# Mutating a helical minibinder against a polyketide cyclase / dehydrase family protein

The starting design was a 94-residue helical minibinder, set against a Roseobacteraceae protein of the polyketide cyclase / dehydrase and lipid transport family. Nothing was measured at the bench: the structures and all effects on binding were computed.

Target sequence: MKFSTREDISAPIDSVWETVTDFRSFERRALRNGIEVTRKADDQAGLGAGWTLRFSFRGSQRTLETEVTGCEPPNNMEFSGHVGGLDTVFTVELVALSQSVTRVMISLEVKPATLPARIMIQTAKLAKGKLDKRFRTQVGKYIKQIASA

Starting binder: PDLSPEEYDEELVKSVIPEAREALDALGFLLGGEGEDDEVDRLFDRVMSSEKLQKALREFFSEVPEDDEDKIDEKEEYLLETIEREVAKLLASQ

Folding the sequences together gives this model.
Amino acid sequence: MKFSTREDISAPIDSVWETVTDFRSFERRALRNGIEVTRKADDQAGLGAGWTLRFSFRGSQRTLETEVTGCEPPNNMEFSGHVGGLDTVFTVELVALSQSVTRVMISLEVKPATLPARIMIQTAKLAKGKLDKRFRTQVGKYIKQIASA
Amino acid sequence: PDLSPEEYDEELVKSVIPEAREALDALGFLLGGEGEDDEVDRLFDRVMSSEKLQKALREFFSEVPEDDEDKIDEKEEYLLETIEREVAKLLASQ
């Protein structure tokens, strides 16, 4: 199951890349939202950087393990993750359309890793349109934050 | 061990719904924790309480051969097709 969106923003690609790779800012936003963040290996920046995120969601403790699995500055950042029986690939791709305009393309691929997760995916497939809209809305907010940094 | 083989299989069936719910909650978190879209949650709850789904789960766990991977894959695919049909029925009934 894959979700994607794109937007063109008025910022140079190197400035956008610096914002996307500002992991301390990501960690601060996560902490503000009540998410505990643990770095796996502090001696890695970019490829191989990883986090354990612990959070409460709908009354239960959850854990997301995530790691940078691709990093091609200034164009491509890829994260793999695992949470709740789901394997994920999150991708940020940047294309310079000019010196002052960057195309931001963001995708999330979700694969079930367990039978219960496969059952959930079969249920969610028929509501994909609503989930697509939710993804575009939330990612659009994130992209606007990048544009105003 | 405190559980017979049949009691253990029933414990597996009972665990599927909460684990599937955990996966749905994980998906909701990944798509953005601020949104409240109860329609997907209600659809999930209706499917998971469907008698046809619960019967299919019981059959899957009680009839799975211990060491026949091809039969396990066929039964899993049948289970997933059953779920797809139940979801389609519930959407059409609205």
């Amino acid at each position: 199951m894959k979700f994607s969106t794109r937007e063109d923003i008025s910022a140079p690609i190197d400035s956008v890349w610096e914002t996307v790779t500002d992991f301390r800012s990501f960690e601060r936003r996560a902490l503000r939202n009540g998410i505990e963040v643990t770095r796996k290996a502090d001696d890695q920046a970019g490829l191989g950087a990883g986090w354990t995120l612990r959070f409460s969601f709908r009354g239960s403790q959850r854990t997301l393990e995530t790691e940078v699995t691709g990093c091609e500055p200034p164009n491509n950042m890829e994260f793999s993750g695992h949470v709740g029986g789901l394997d994920t690939v999150f991708t940020v791709e940047l294309v310079a359309l000019s010196q002052s305009v960057t195309r931001v393309m963001i995708s999330l691929e979700v694969k079930p890793a367990t039978l219960p997760a496969r059952i959930m995916i079969q249920t969610a497939k028929l509501a994909k349109g609503k989930l697509d809209k939710r993804f575009r809305t939330q990612v659009g907010k994130y992209i606007k934050q990048i544009a105003s940094a | 061990p405190d559980l017979s083989p049949e009691e253990y299989d029933e414990e597996l069936v009972k665990s599927v719904i909460p684990e599937a719910r955990e996966a749905l909650d994980a998906l909701g978190f990944l798509l953005g924790g601020e949104g409240e879209d109860d329609e997907v949650d209600r659809l999930f709850d209706r499917v998971m309480s469907s008698e046809k789904l619960q019967k299919a789960l019981r059959e899957f766990f009680s009839e799975v051969p211990e060491d026949d991977e091809d039969k396990i894959d066929e039964k899993e695919e049948y289970l997933l097709e059953t779920i797809e049909r139940e979801v389609a029925k519930l959407l059409a009934s609205q």

The binder's helix 1 lay between the target's strands and its helices. Binder L27, F29, L30 and L31 met a hydrophobic surface that included target F3, F55, F57, V83, V110 and F135. Helices 2 and 4, with F60 from helix 3, covered the target's helical stretch from L115 to K130. Binder D25, E39, D41 and E76 formed salt bridges with the target's basic side chains.

Each variant was made from the running best and compared with it. Mutated residues always belong to the binder.

## A20→P, A26→P and D41→N

This variant was strongly disfavored by the calculation and had no reliable bound pose. A20 and A26 of helix 1 had rested on target P116 and V83, while D41 had paired with target R58. Proline lacks the amide hydrogen a helix needs, so a disrupted helix 1 is a likely cause, though losing the acid may have contributed.

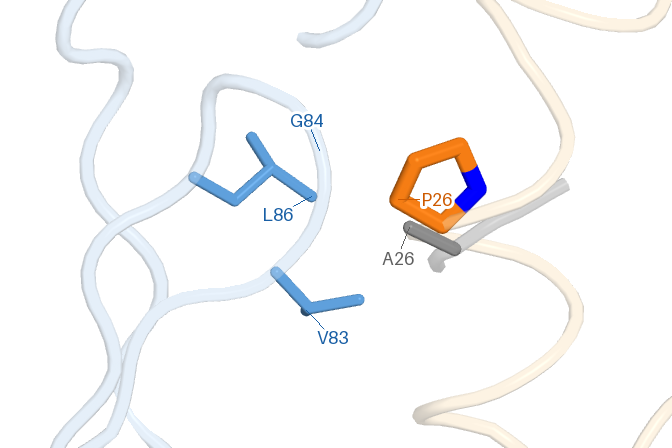
A26→P near target V83, G84 and L86, with the old side chain in gray, the new one in orange and target residues in blue. These views use one predicted model apiece and draw its polar contacts as dashes; only those that persist from model to model count as bonds in the text.

## V87→F

Predicted binding was essentially unchanged. On helix 4, phenylalanine met the same target residues as valine, T123 and L126, while binder V47 lost touch with T123. The ring was accommodated but found no new partner.

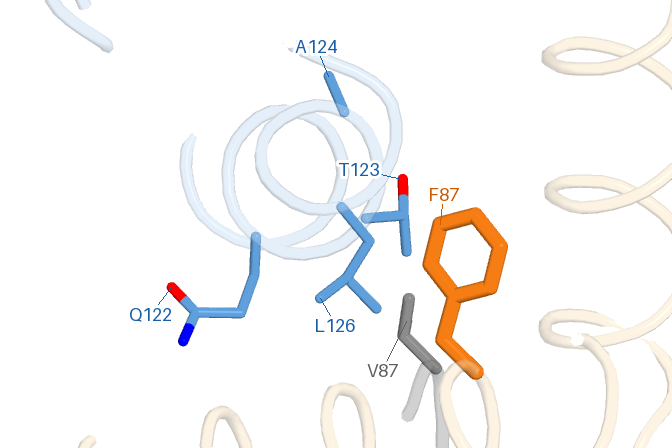
V87→F beside target Q122, T123, A124 and L126.

## G35→D and L80→M

This pair was expected to enhance affinity and became the running best. M80 on helix 4 kept the leucine's contacts with target R118, I119 and Q122 and added a backbone hydrogen bond to Q122. In the loop, D35 only grazed target R58 and R134, although an acid plausibly suits that basic neighborhood. Binder D25 also gained packing against R58. Neither mutation was tested alone.

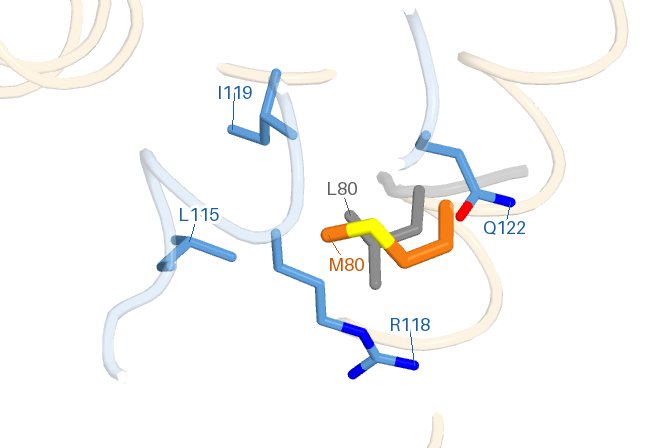
L80→M among target L115, R118, I119 and Q122.

## F29→Y, D38→L and M48→R

The variant came out far behind in the prediction, with no dependable placement on the target. F29 on helix 1 had packed against target F55 and F57, loop residue D38 had paired with target R134, and M48 on helix 2 had touched target I119. Adding polar groups at hydrophobic contacts and removing a salt bridge could each have hurt.

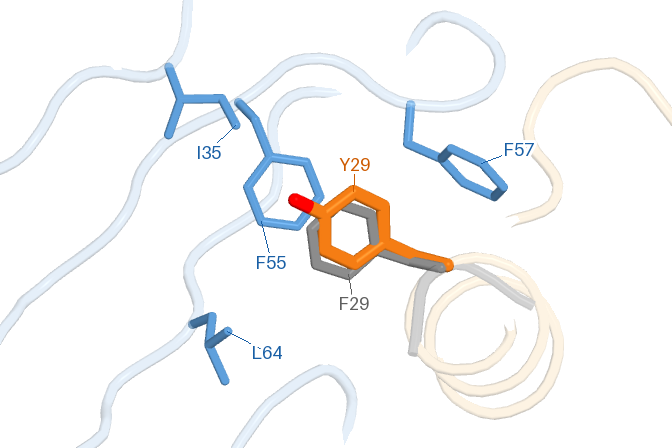
F29→Y with target I35, F55, F57 and L64.

## D25→L

This mutation was expected to reduce affinity. From helix 1, the aspartate had formed salt bridges with target R58 and R62 and packed against F57. Leucine still touched the arginines, but could not pair with their charges and no longer met F57. Nonpolar contact was apparently a poor substitute here.

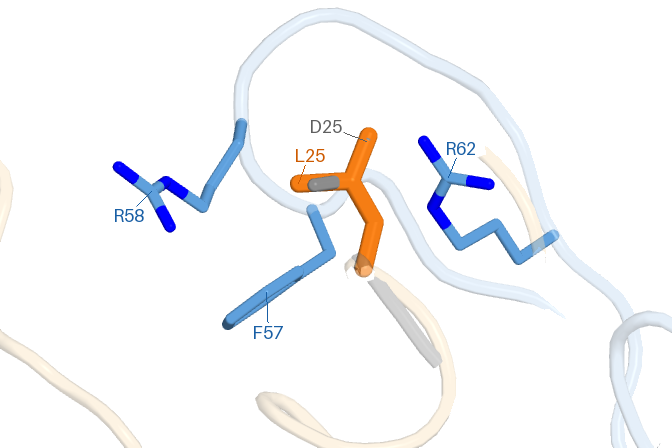
D25→L facing target F57, R58 and R62.

## L24→F

The calculation had no real preference between the two. Either side chain on helix 1 packed against target M120. Elsewhere, binder V40 picked up target A127 while binder M48 let go of I119, so the larger residue seemed only to redistribute the packing.

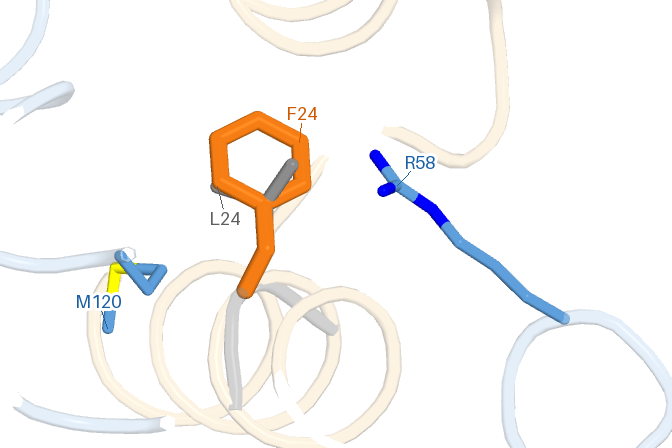
L24→F near target R58 and M120.

## D25→M and E39→Y

The double mutant was expected to be a weaker binder. Like leucine, M25 stayed against target R58 and R62 without the salt bridges or the F57 contact. Y39 on helix 2 reached target A127 but gave up the salt bridge to K130, and binder M80 lost its hold on Q122. Trading charge pairs for packing probably accounts for the decline.

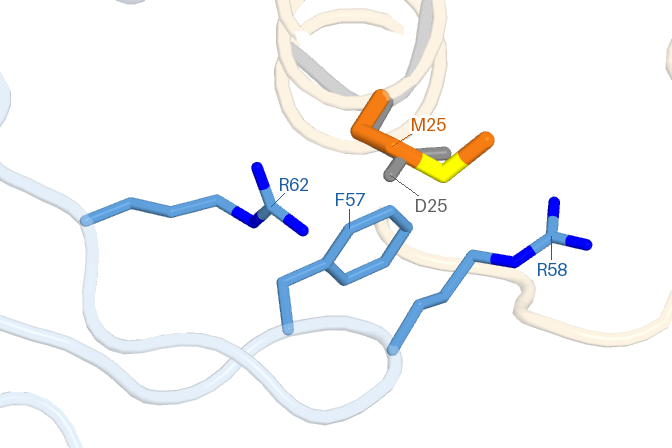
D25→M alongside target F57, R58 and R62.

## G28→M, I83→V and A88→K

Predicted binding improved, and all three mutations were carried forward. G28 on helix 1 had scarcely reached the target, whereas methionine packed against target F57, R58, L131 and R134. On helix 4, V83 kept the isoleucine's contacts with target I119 and Q122, and K88 had no persistent partner.

Binder L79 gained target L115, while the L30 contact with target T88, the M48 contact with I119 and the M80 hydrogen bond were lost. Filling the space beside the glycine is an attractive explanation, but that mutation was never isolated.

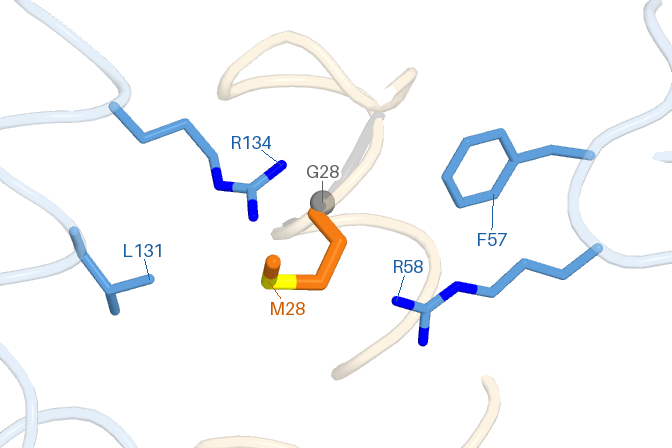
G28→M amid target F57, R58, L131 and R134.

## V87→A

Alanine was favored by the calculation and joined the running best. It still packed against target T123 and L126. Around it, binder L43 gained T123, K88 gained L126, and M80 recovered its hydrogen bond to Q122. The small side chain may have let the neighboring helices settle against the target. Phenylalanine had been tolerated in an earlier background, so the advantage was probably subtler than relief of a clash.

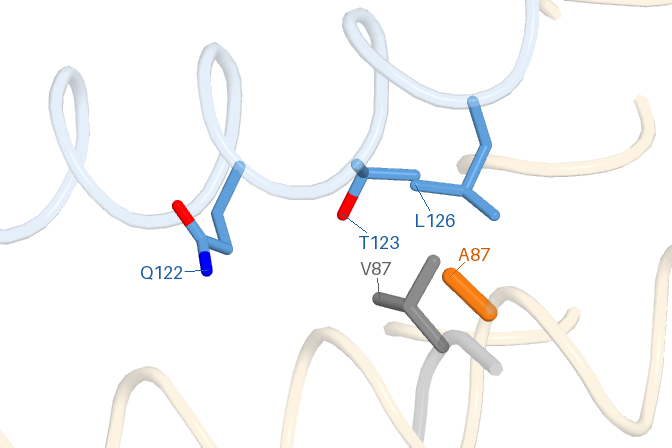
V87→A opposite target Q122, T123 and L126.

## F29→W

Tryptophan left predicted binding about where it was, and the running best kept phenylalanine. The larger ring maintained the packing on target F55 and F57 and extended to L64. There was evidently room for it, but the added contact brought no clear benefit.

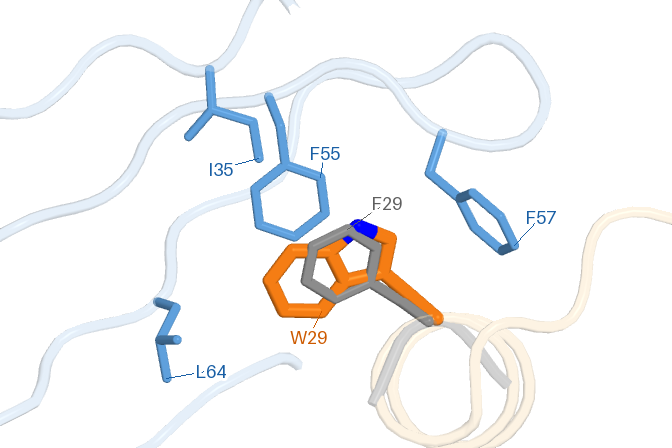
F29→W with target I35, F55, F57 and L64.

## A20→S, F29→W and G33→E

This variant came out level in the prediction and was not kept. S20 stayed on target P116 and added a hydrogen bond to its backbone, W29 again reached L64, and loop residue E33 only brushed target R134. Binder E34 gained packing on R134, and D37 a salt bridge with K130. Such polar contacts may barely repay the cost of displacing water.

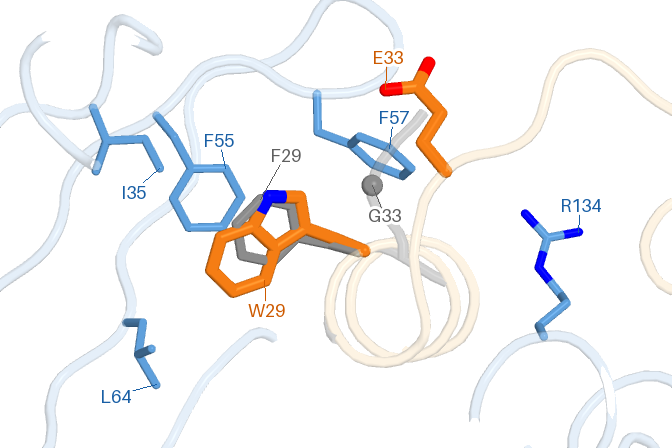
F29→W and G33→E, with target I35, F55, F57, L64 and R134.

## F29→L

No appreciable change in affinity was predicted. Leucine also packed against target F55 and F57, suggesting that the site needed a hydrophobic side chain but not necessarily a ring. Binder A26 and L30 gained target L86 and T88, respectively, while L27 lost F3 and E39 lost its packing on K130.

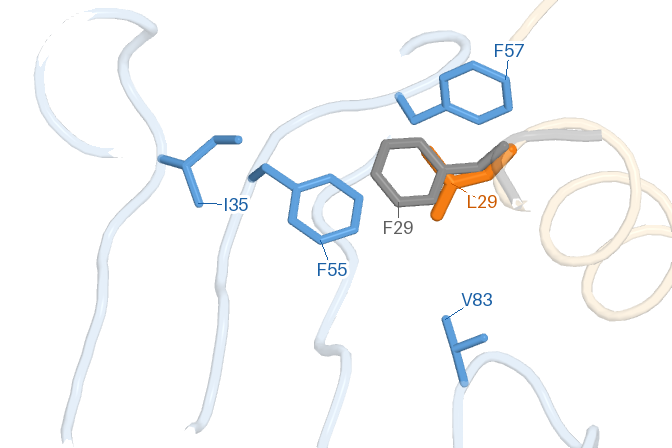
F29→L near target I35, F55, F57 and V83.

## L24→S, F44→I and V83→M

The combination came out behind in the prediction. S24 and I44, on helices 1 and 2, still touched target M120, and both I44 and M83 added target T123. However, binder A23 lost M120 and L27 lost F3. Smaller side chains, one of them polar, may have covered M120 less well, although the effect of M83 cannot be separated.

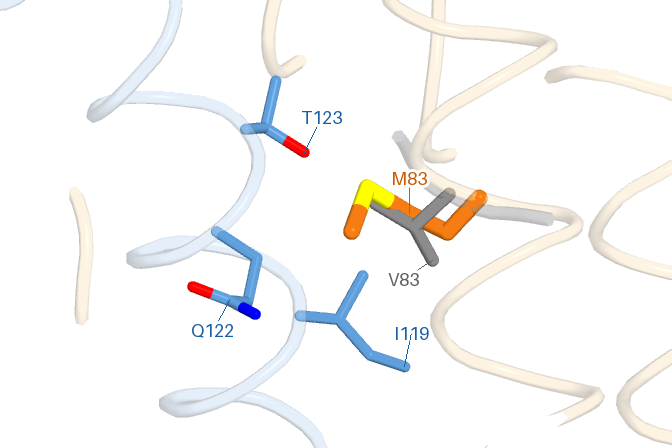
V83→M against target I119, Q122 and T123.

## D25→E, F60→M and V83→A

Predicted binding was reduced. E25 preserved the salt bridges with target R58 and R62 but lost F57. M60 on helix 3 failed to hold the phenylalanine's contact with target L115, A83 only skimmed I119 and Q122, and the M80 hydrogen bond disappeared. Binder M48 and L79 moved onto I119, but thinner packing at the mutated sites may have outweighed that.

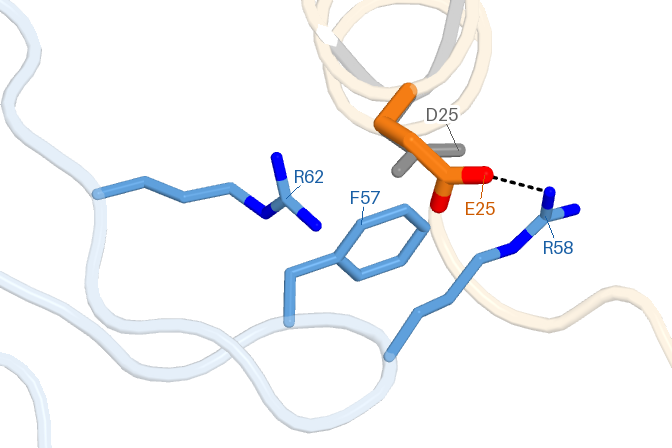
D25→E with target F57, R58 and R62.

## A23→N, E34→A and F60→N

The calculation disfavored this variant. A23 on helix 1 had nestled against target L86, A117 and M120; asparagine gave up L86 and hydrogen-bonded to the backbone of G85. N60 hardly reached target L115, though binder F61 moved in, and position 34 stayed marginal near target F57. Placing polar amides at hydrophobic contacts is a plausible cause.

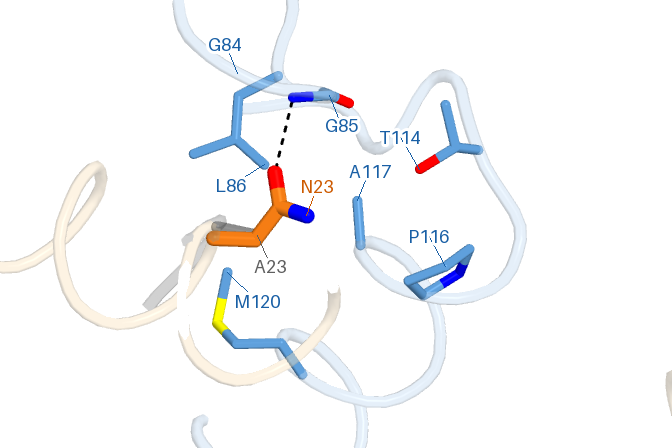
A23→N surrounded by target G84, G85, L86, P116, A117 and M120.

## V16→W, A23→L and K88→Y

This was expected to be a much weaker binder. W16 on helix 1 spread from target P116 to L115 and I119. L23 gained target G84, G85 and P116 but lost L86, and Y88 stayed on L126. Meanwhile, binder E22, L27 and E76 lost packing on target G84, F3 and R118, respectively. The added bulk may have displaced helix 1, though the contacts do not fully explain so large a drop.

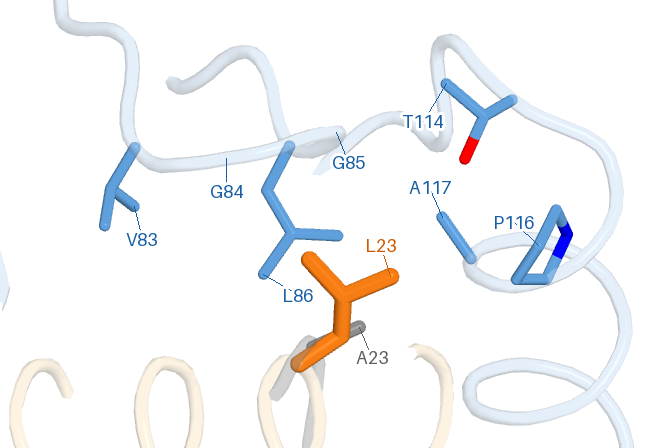
A23→L beside target V83, G84, G85, L86, P116 and A117.

## E84→K

Reversing this charge on helix 4 made little difference to predicted binding. Glutamate had packed against target Q122, whereas lysine only grazed Q122 and L126. Binder V47 and L91 lost their target contacts, and M80 its hydrogen bond, which suggests that none of these was decisive.

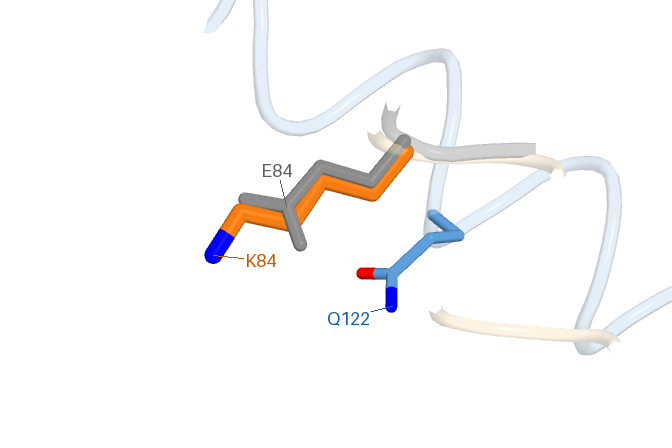
E84→K next to target Q122.

## E34→T

The prediction was effectively a tie, and the running best stood. Glutamate had made only glancing contact with target F57, and threonine was similarly peripheral to F57, R58 and R134. This loop position appeared to contribute little.

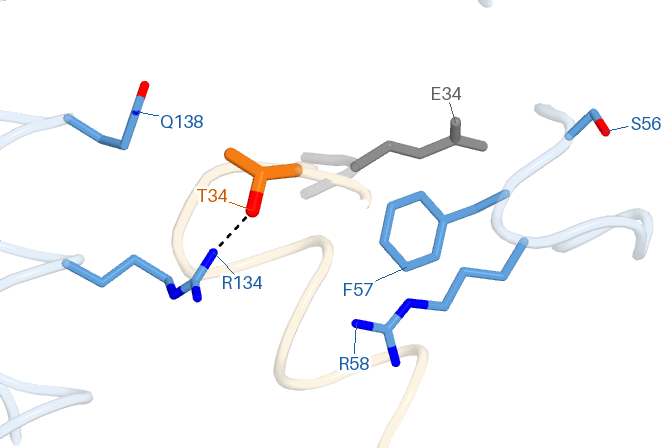
E34→T near target F57, R58 and R134.

## The resulting design

The best design overall was the one reached with V87→A, which also carried G28→M, G35→D, L80→M, I83→V and A88→K. Its predicted binding was far better than that of the starting design, and its interface was modelled with confidence.

Final binder: PDLSPEEYDEELVKSVIPEAREALDALMFLLGGEDEDDEVDRLFDRVMSSEKLQKALREFFSEVPEDDEDKIDEKEEYLMETVEREAKKLLASQ

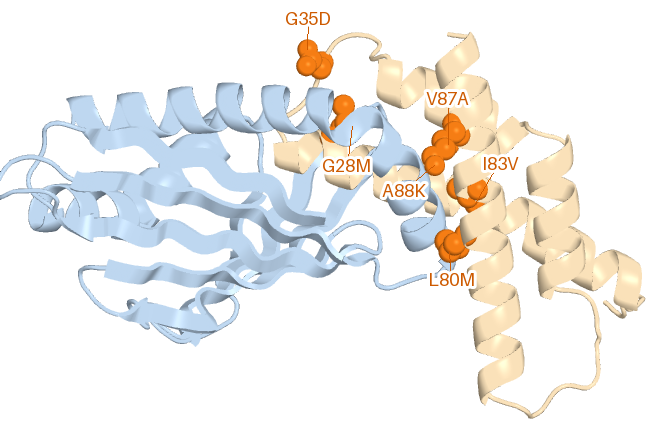
The whole final complex, with the target in pale blue, the binder in pale orange and side chains that differ from the start as orange spheres.

## What this target wants from a binder

The predictions favor an intact helix 1 with a hydrophobic face. Binder L27 and L31 sat against target F3 and its neighbors, and M28 reached F57 and R134. Position 29 accepted phenylalanine, tryptophan or leucine against F55 and F57, and position 24 accepted leucine or phenylalanine against M120. Alanine appeared to suit position 23, though its replacements were only tested in combination.

Along the target's L115 to L126 stretch, the favored design placed F60 on L115, F44 on M120, and M80 and V83 on I119 and Q122. Alanine at 87, facing T123 and L126, was the one gain traceable to a single mutation.

Around this core, the calculations favor acids facing the target's basic residues. The evidence is clearest for binder D25 with R58 and R62. Binder D38, E39, D41, E76 and E77 supplied further salt bridges with R134, K130, R58 and R118.

The predictions argue against a nonpolar residue at 25. Less certainly, because these mutations came in groups, they argue against prolines within helix 1, added bulk around positions 16 and 23, and polar or smaller residues on the hydrophobic contacts with L115, I119 and M120. An extra contact was not in itself enough to improve predicted binding.